Designing a minibinder against an Enterococcaceae acetyltransferase

A proline sits in an exposed loop of this GNAT family N-acetyltransferase from Enterococcaceae, offering a small nonpolar ring in a neighborhood rich in glutamates. The starting design, a helical minibinder of 93 residues, meets this region with its first and third helices. All structures and outcomes here are computed, and none has been measured in the lab.

Target: MEEKNVEIKVNEPLSVEEVAAVYEETAFDKPIEDKNRLQDMINHTPLVFSAWCNGTLLGFARCLTDFEYFCYLSDILILPAYQKQGIGKMLVNEIEQYLGNRTTISLRADEKALGFYKQFDFQPTDKMYRIHREG

Starting design: MEEDTEEEIEEFRKKRVEEARESVERAVKLAGEYGVDKEEARRIFLEALEELLEYVKSMKLKSIREVRIAFAAIKWGLRILFNRMIEEAEERR

The two are predicted to dock like this:
């Protein structure tokens, strides 16, 4: 893309088909075959940033947050054809500006995304605990 | 700690109003793809949106941040309404 007119939108309506396509094309491990569950996941997320070019959804970020103290960045994903063009950075910058400096942003980094997160102030931690559930 | 002026807040709010109305039109288009009557969907979404917009304006919010959060909440509610509408349409098939 020589000149990109990329627009970040907040809580824009998304069809389950658009969302499933983005998860599938990015190989994210989400239940894309269970459309009702996928739709609920997206619609119950209080803060979703989506990236657009000429009416095409390029990617999105899902934030589980109280807007004041805590934010968990559950997903951030960009279609492969548009990766490495600064769109992921645009999404993170929008999240930071939107939440302000008092809200902690936490995430679980996939191994192949570690390089991306190093361009920001995220610090690794060893104090997150998980119970695996049936899914 | 920077303060937003009343003019900056109002300009930001007006922009968010325009964006919210555009989001309703997208929700209407998507609902139509599921077989929902578009004019009825538009009526439902716009009635809900316009009441919320009036309420937010009456709050006289004091910062751009507060306006951002209010509009995030409004649009989140519209997504839940959209999700419910689609579920009902899917059950009719």
């Amino acid at each position: 893309m020589e000149e990109k007119n990329v627009e970040i939108k907040v809580n824009e309506p998304l069809s389950v088909e658009e969302v499933a396509a983005v998860y599938e094309e990015t190989a994210f491990d989400k239940p894309i075959e269970d459309k009702n569950r996928l739709q609920d996941m997206i619609n119950h997320t209080p803060l979703v940033f989506s990236a657009w070019c000429n009416g095409t959804l390029l990617g999105f970020a899902r934030c589980l947050t109280d807007f004041e103290y805590f934010c968990y960045l559950s997903d951030i994903l960009i279609l492969p054809a548009y990766q490495k063009q600064g769109i992921g950075k645009m999404l993170v910058n929008e999240i930071e500006q939107y939440l302000g400096n008092r809200t902690t942003i936490s995430l679980r980094a996939d191994e192949k995304a570690l390089g991306f997160y190093k361009q920001f102030d995220f610090q690794p931690t060893d104090k997150m605990y998980r119970i695996h559930r049936e899914g | 700690m920077e303060e937003d002026t009343e003019e900056e807040i109002e300009e930001f709010r007006k922009k968010r109003v325009e964006e919210a109305r555009e989001s309703v039109e997208r929700a209407v288009k998507l609902a139509g793809e599921y077989g929902v009557d578009k004019e009825e969907a538009r009526r439902i979404f716009l009635e809900a949106l316009e009441e919320l917009l009036e309420y937010v304006k009456s709050m006289k919010l004091k910062s751009i941040r507060e306006v951002r959060i209010a509009f995030a909440a409004i649009k989140w509610g519209l997504r839940i309404l959209f999700n419910r509408m689609i579920e009902e349409a899917e059950e009719r098939r």

Each mutant is built on, and compared with, the best design so far, called the parent sequence. Mutations are always in the binder, and the residues they contact belong to the target.

1. A first look at Ser23→Leu/Arg65→Trp/Lys75→Ser/Arg79→Glu suggests much weaker predicted binding. In the parent, Ser23 and Lys75 engage target Glu12, Arg65 pairs with Glu68, and Arg79 hydrogen-bonds to Asn11 and the backbone of Ile42 and Thr45. The mutant has no reliable placement. Removing positive charge beside an acidic surface is a plausible cause.

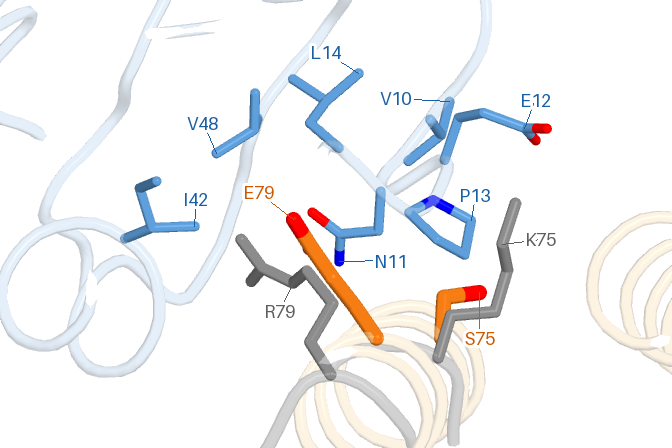
Arg79→Glu and Lys75→Ser near target Asn11, Glu12 and Ile42, with old side chains gray, new ones orange and target residues blue. These views use one predicted model apiece and draw its polar contacts as dashes; the text counts only contacts that most of the models share.

2. My reading is that Ser23→Phe weakens predicted binding. The serine hydrogen-bonds to target Glu12 and rests against Pro13, while the mutant finds no convincing position. Phenylalanine lacks the hydroxyl and probably needs more room than this spot offers.

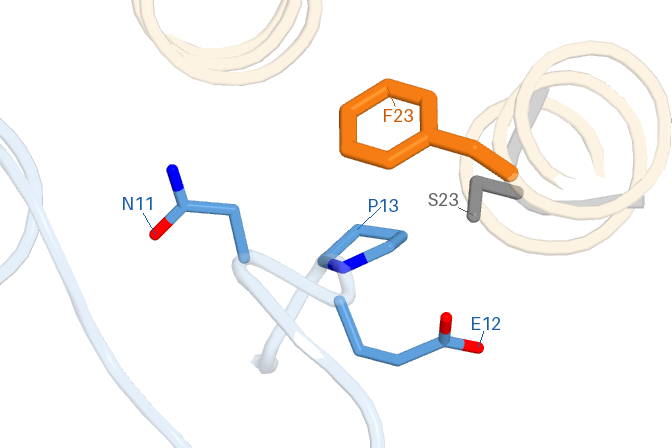
Ser23→Phe beside target Asn11, Glu12 and Pro13.

3. As far as modelled binding goes, Arg26→Lys/Ala72→Leu/Trp76→Phe/Phe82→Lys is detrimental, leaving the binding geometry uncertain. In the parent, Arg26 lies against target Trp52 and pairs with Glu18, Ala72 nestles against Phe67 and Tyr98, Trp76 covers Pro46, and Phe82 is peripheral. Lysine lacks arginine's flat tip and leucine may crowd its neighbors, but neither change is tested alone.

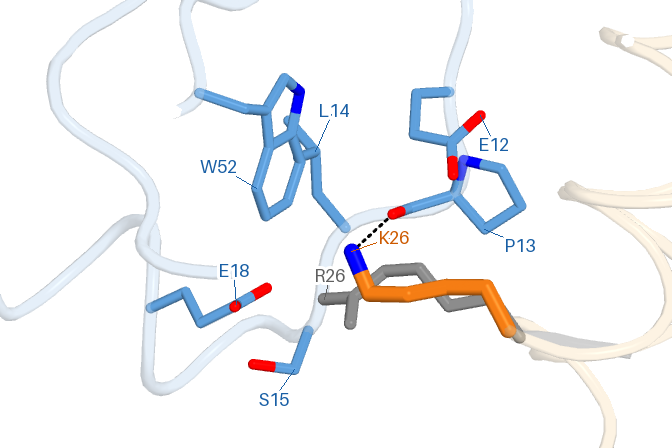
Arg26→Lys among target Glu12, Pro13, Glu18 and Trp52.

4. Ala73→Tyr/Glu87→Arg: a much better binder, by prediction. Ala73 has no steady partner, whereas tyrosine reaches target Phe67. Glu87 sits close to the like-charged Asp40, and arginine replaces that pairing with a salt bridge while also hydrogen-bonding to Asn36. Either mutation could account for the gain, and both enter the parent sequence.

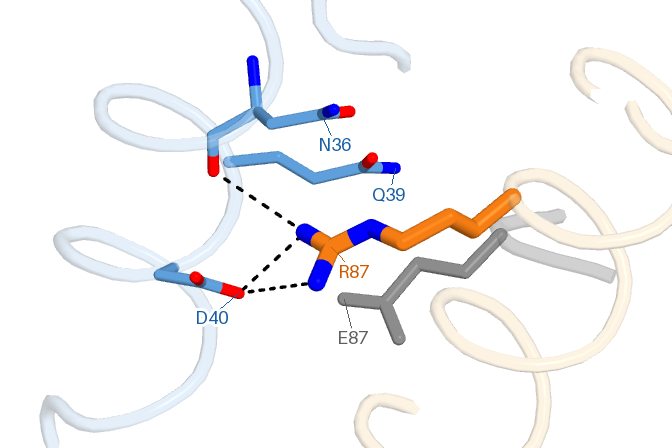
Glu87→Arg near target Asn36, Gln39 and Asp40.

5. With Ile80→Asn, the binder is expected to bind the target more readily. Both side chains lie against target Asn43, and a backbone hydrogen bond to it drops out, so the contacts do not explain the gain. An amide may simply suit this polar neighbor better. Asn80 is carried forward.

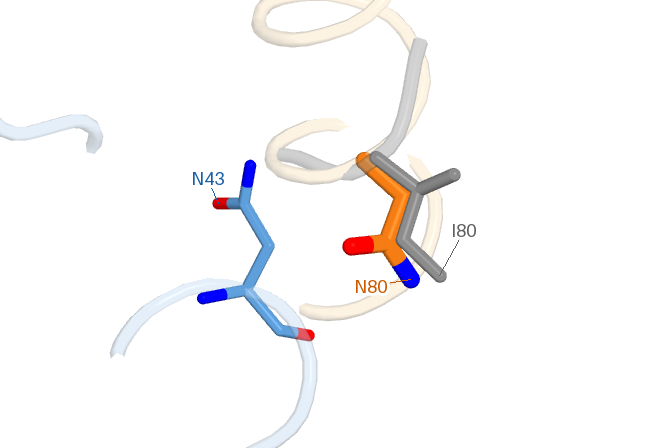
Ile80→Asn next to target Asn43.

6. Set against the parent sequence, Arg26→Tyr/Arg68→His/Arg79→Gln is predicted to be far worse. Tyr26 still touches target Trp52 but trades the Glu18 salt bridge for a hydrogen bond, and His68 stays on Tyr98. Gln79 reaches the Leu14 backbone but gives up arginine's bonds to Asn11, Ile42 and Thr45. Binder Lys75 also loses Glu12. Neutral replacements seem to preserve packing better than the polar network.

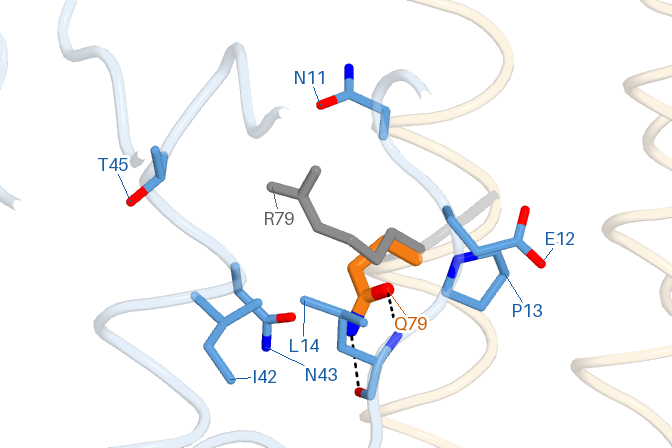
Arg79→Gln among target Asn11, Leu14, Ile42 and Thr45.

7. At first pass, Tyr34→Phe/Arg65→Lys/Arg68→Tyr/Lys75→Arg seems to hurt predicted binding badly. Without the hydroxyl, Phe34 cannot hydrogen-bond to target Glu17. Lys65 keeps its charge yet loses both Glu68 and the Phe67 backbone. Tyr68 adds contact with Gln97, and Arg75 retains the Glu12 salt bridge, so the losses at 34 and 65 are the likelier culprits.

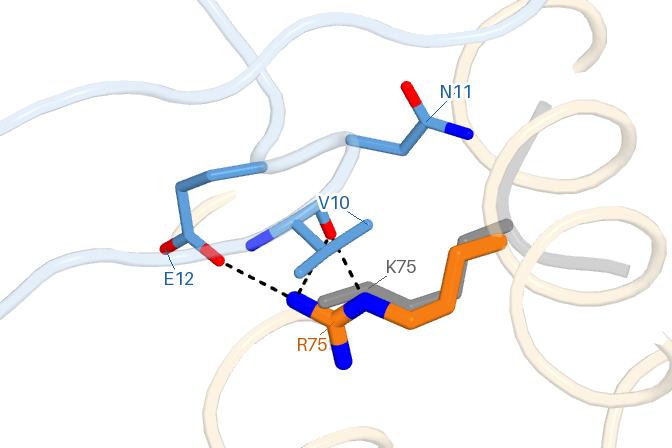
Lys75→Arg beside target Val10, Asn11 and Glu12.

8. I expect Leu30→Gln/Lys75→Ile/Arg87→Ser to weaken binding greatly, as the model cannot place this mutant with confidence. The mutations remove the leucine covering target Pro13 and Leu14, along with the charges that pair with Glu12 and Asp40. Their separate costs are unknown.

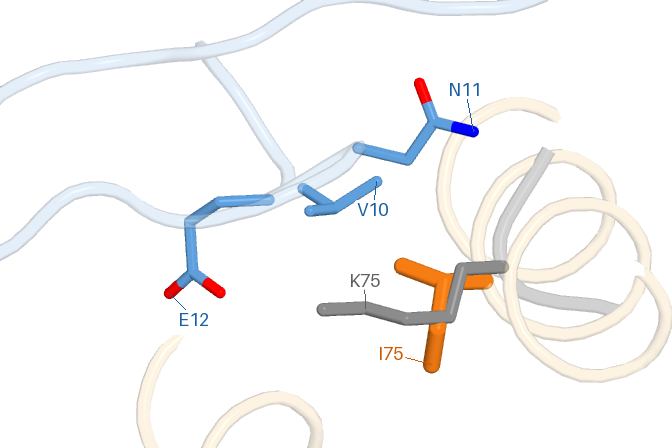
Lys75→Ile beside target Val10, Asn11 and Glu12.

9. For computed binding, Leu30→His/Asn80→Tyr is strongly detrimental, and no dependable complex emerges. Histidine puts a polar ring where leucine meets target Pro13 and Leu14, and tyrosine adds bulk where asparagine meets Asn43. Either could spoil the fit.

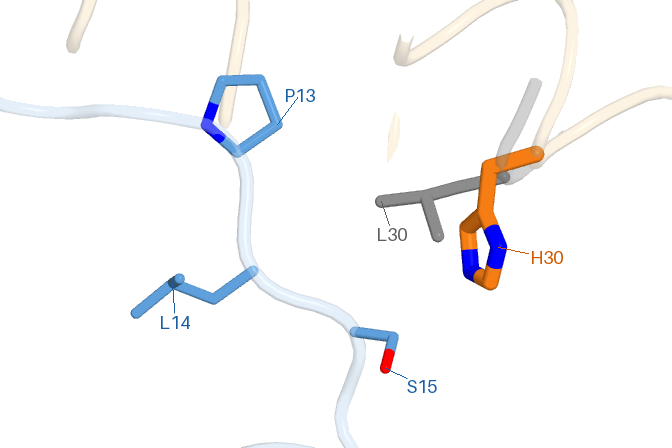
Leu30→His near target Pro13, Leu14 and Ser15.

10. Asn83→Ala: essentially no change in predicted binding. Asparagine hydrogen-bonds to target Gln39 and Asn43, while alanine merely touches Gln39, and binder Arg79 now leans on Asn11. Those hydrogen bonds apparently add little, perhaps because water serves these amides equally well. The parent sequence keeps Asn83.

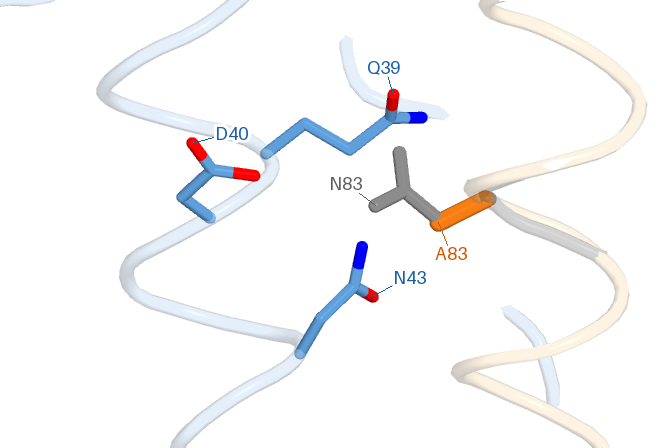
Asn83→Ala near target Gln39, Asp40 and Asn43.

11. After Arg26→Met/Ile69→Arg/Tyr73→Lys, the binder is predicted to bind less readily. Met26 keeps contact with target Glu12 but loses Glu18, Trp52 and Pro13. Lys73 still touches Phe67. Arg69 exchanges isoleucine's packing on that ring for backbone hydrogen bonds and a Glu68 salt bridge, but binder Arg65 loses its own hold there. The new arginine seems to displace an interaction more than add one.

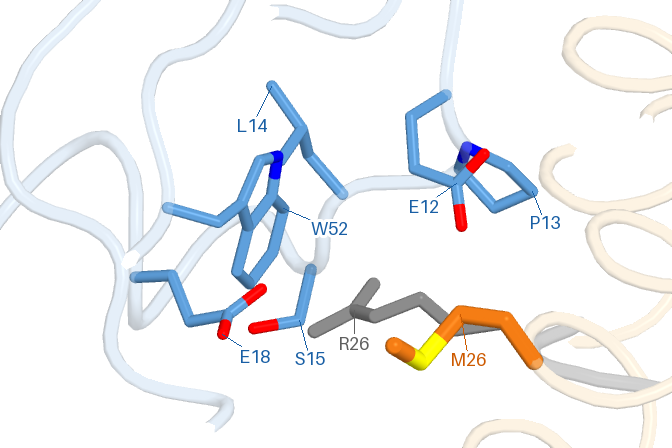
Arg26→Met among target Glu12, Pro13, Glu18 and Trp52.

12. Compared with the parent sequence, Tyr34→Lys/Glu54→Arg/Phe82→Tyr/Ile86→Val comes out better in the model. Lys34 turns a hydrogen bond with target Glu17 into a salt bridge, the most visible gain. Tyr82 only grazes the target, as phenylalanine does, and Arg54 and Val86 have no lasting partners. Added positive charge may help generally. All four mutations are kept, with credit unresolved.

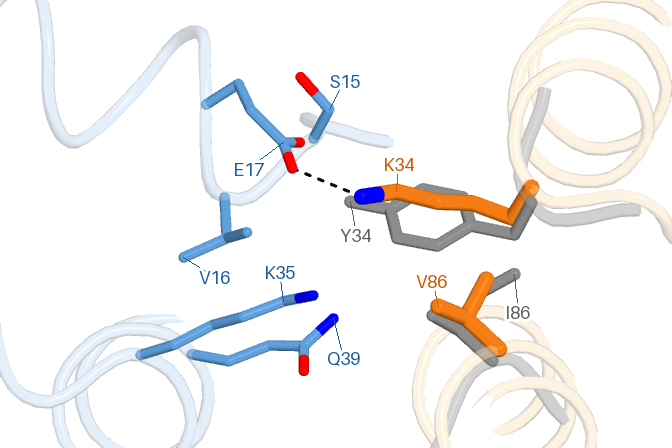
Tyr34→Lys and Ile86→Val near target Glu17 and Gln39.

13. A quick check of Tyr82→Glu points to a large loss in predicted binding. Tyrosine only brushes target Leu14, Ser15 and Gln39, and glutamate makes no steady contact, so the contacts hardly explain the size of the drop. An extra negative charge may be unwelcome near this acidic target.

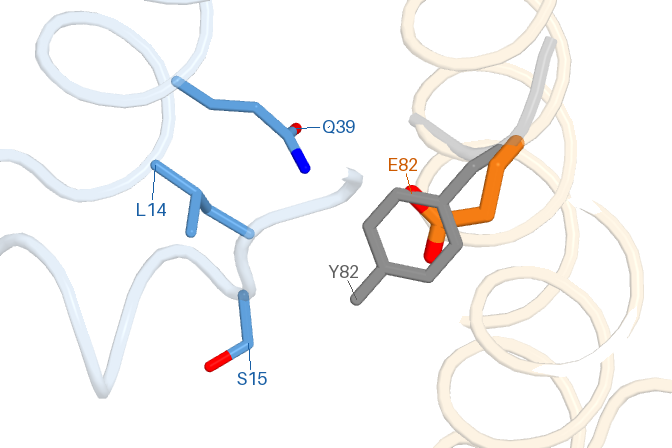
Tyr82→Glu near target Leu14, Ser15 and Gln39.

14. My guess from the model is that Arg26→Gln/Ala72→Met/Trp76→Asn/Arg79→Tyr weakens binding sharply. The mutant has no trustworthy docking position. It loses the arginine that pairs with target Glu18 and the one that bonds to Asn11, Ile42 and Thr45. It also adds bulk beside Phe67 and removes the ring over Pro46, so the cause cannot be isolated.

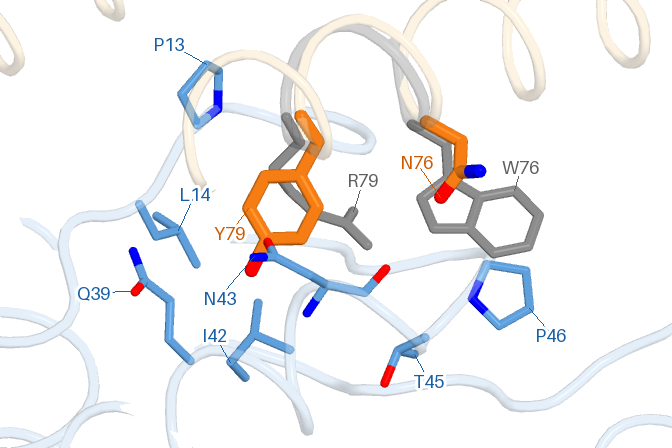
Arg79→Tyr and Trp76→Asn, laid onto the parent's pose, near target Ile42, Asn43, Thr45 and Pro46.

15. Where predicted binding is concerned, Ala27→Glu is highly detrimental. Glutamate still touches target Pro13, as alanine does, but its binder neighbors shift: Ser23 loses its bond to Glu12, Arg26 leaves Trp52, and Leu30 leaves Leu14. A larger, charged side chain probably disturbs the close fit around the proline.

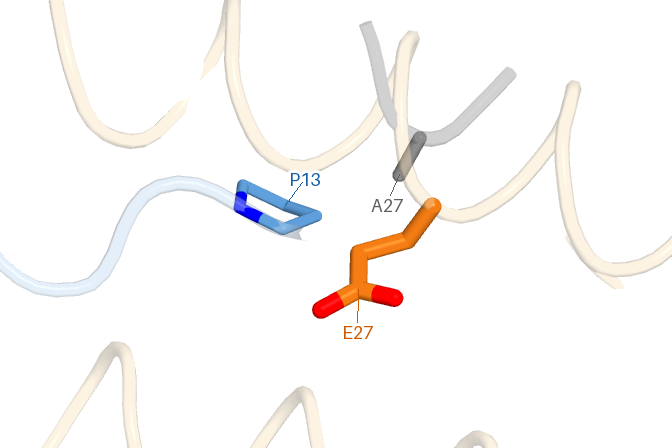
Ala27→Glu against target Pro13.

16. Arg26→Ser/Arg68→Ser/Ala72→Glu/Trp76→Gln: a much worse binder in the prediction, with no settled placement. Serines are probably too short to replace the arginines lying against target Trp52 and Tyr98, and Gln76 lacks the ring that covers Pro46. Glu72 brings a charge to alanine's spot beside Phe67 and Tyr98, which looks chemically unfavorable.

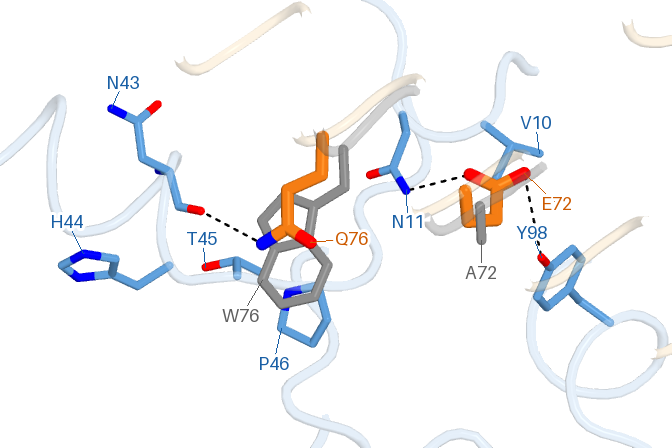
Ala72→Glu and Trp76→Gln near target Asn11, Pro46 and Tyr98.

17. Carrying Leu30→Tyr, the binder is modelled to bind less readily. Tyrosine keeps leucine's contacts with target Pro13 and Leu14, and adds Ser15 and a hydrogen bond to Glu18. However, binder Arg26 loses Glu18 and the Pro13 backbone, pairing with Glu12 instead and approaching the like-charged Lys9. The new contacts seem to come at the arginine's expense.

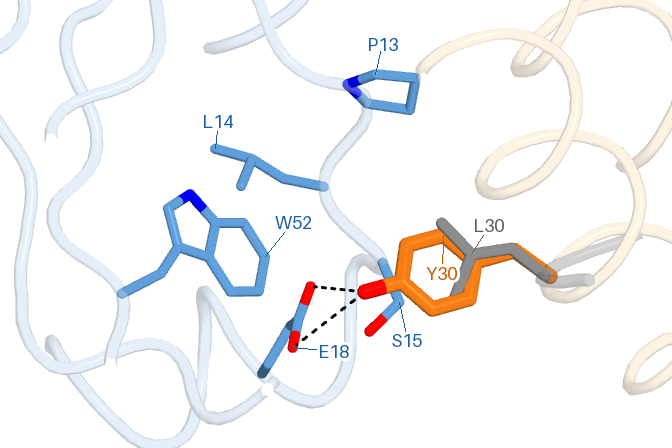
Leu30→Tyr among target Pro13, Leu14, Ser15 and Glu18.

18. Relative to the parent sequence, Phe45→Leu/Trp76→Ala/Asn83→Ala is predicted to be better. Binder position 45 has no steady target contact either way. Ala76 gives up tryptophan's backbone bonds and packing around target Thr45 and Pro46, and Ala83 keeps only its touch on Gln39. Meanwhile, binder Arg79 and Asn80 gain hydrogen bonds to the Asn43 backbone. Removing the large ring may let them settle closer, though only Asn83→Ala has been tested alone, with a neutral result. All three are kept.

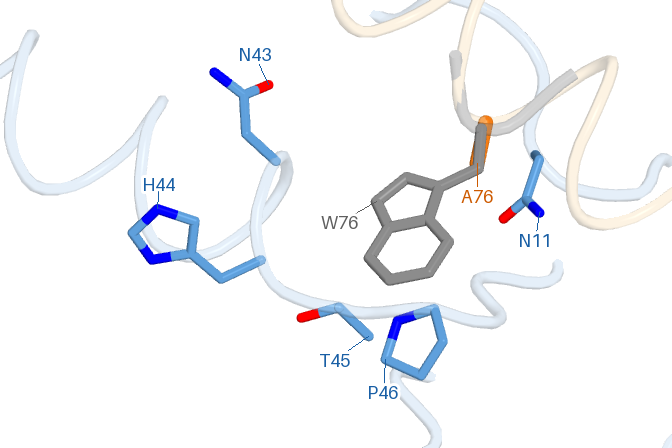
Trp76→Ala near target Asn11, Asn43, Thr45 and Pro46.

Mutant 18 is the best design overall, with a confidently modelled interface and much better predicted binding than the start. It combines the mutations from mutants 4, 5, 12 and 18.

Final design: MEEDTEEEIEEFRKKRVEEARESVERAVKLAGEKGVDKEEARRILLEALEELLRYVKSMKLKSIREVRIAFAYIKAGLRNLYARMVREAEERR

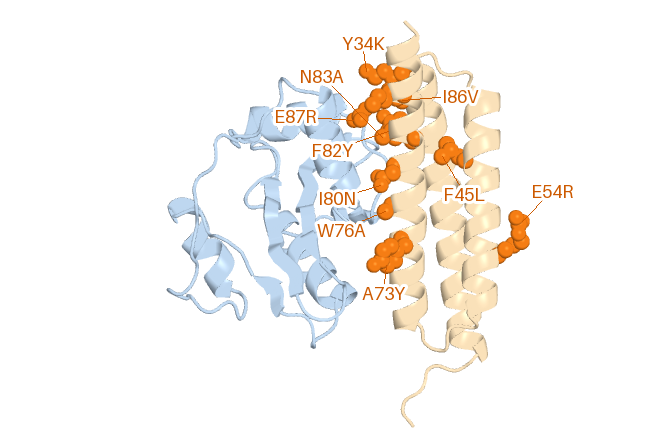
The final complex, with the target pale blue, the binder pale orange and side chains that differ from the start as orange spheres.

The predictions favor a close fit around target Pro13, with small Ser23 and Ala27 and aliphatic Leu30 on the binder's first helix. They also favor positive side chains facing the target's acids: Arg26 at Glu18, Lys34 at Glu17, Arg65 at Glu68, Lys75 at Glu12 and Arg87 at Asp40. On the third helix, Arg79 supplies hydrogen bonds to target Asn11 and the backbone of Ile42, Asn43 and Thr45, with polar Asn80 alongside. Binder Ile69, Ala72 and Tyr73 give target Phe67 nonpolar cover, while Arg68 lies against Tyr98. Alanine can serve at binder positions 76 and 83.

The clearest things to avoid, by these predictions, are glutamate at binder positions 27 and 82 and aromatic rings at 23 and 30. Replacing Arg26 or Arg79, or enlarging Ala72, also looks risky, although those changes appear only in combinations. A new contact is worth having mainly when it leaves its neighbors' interactions intact.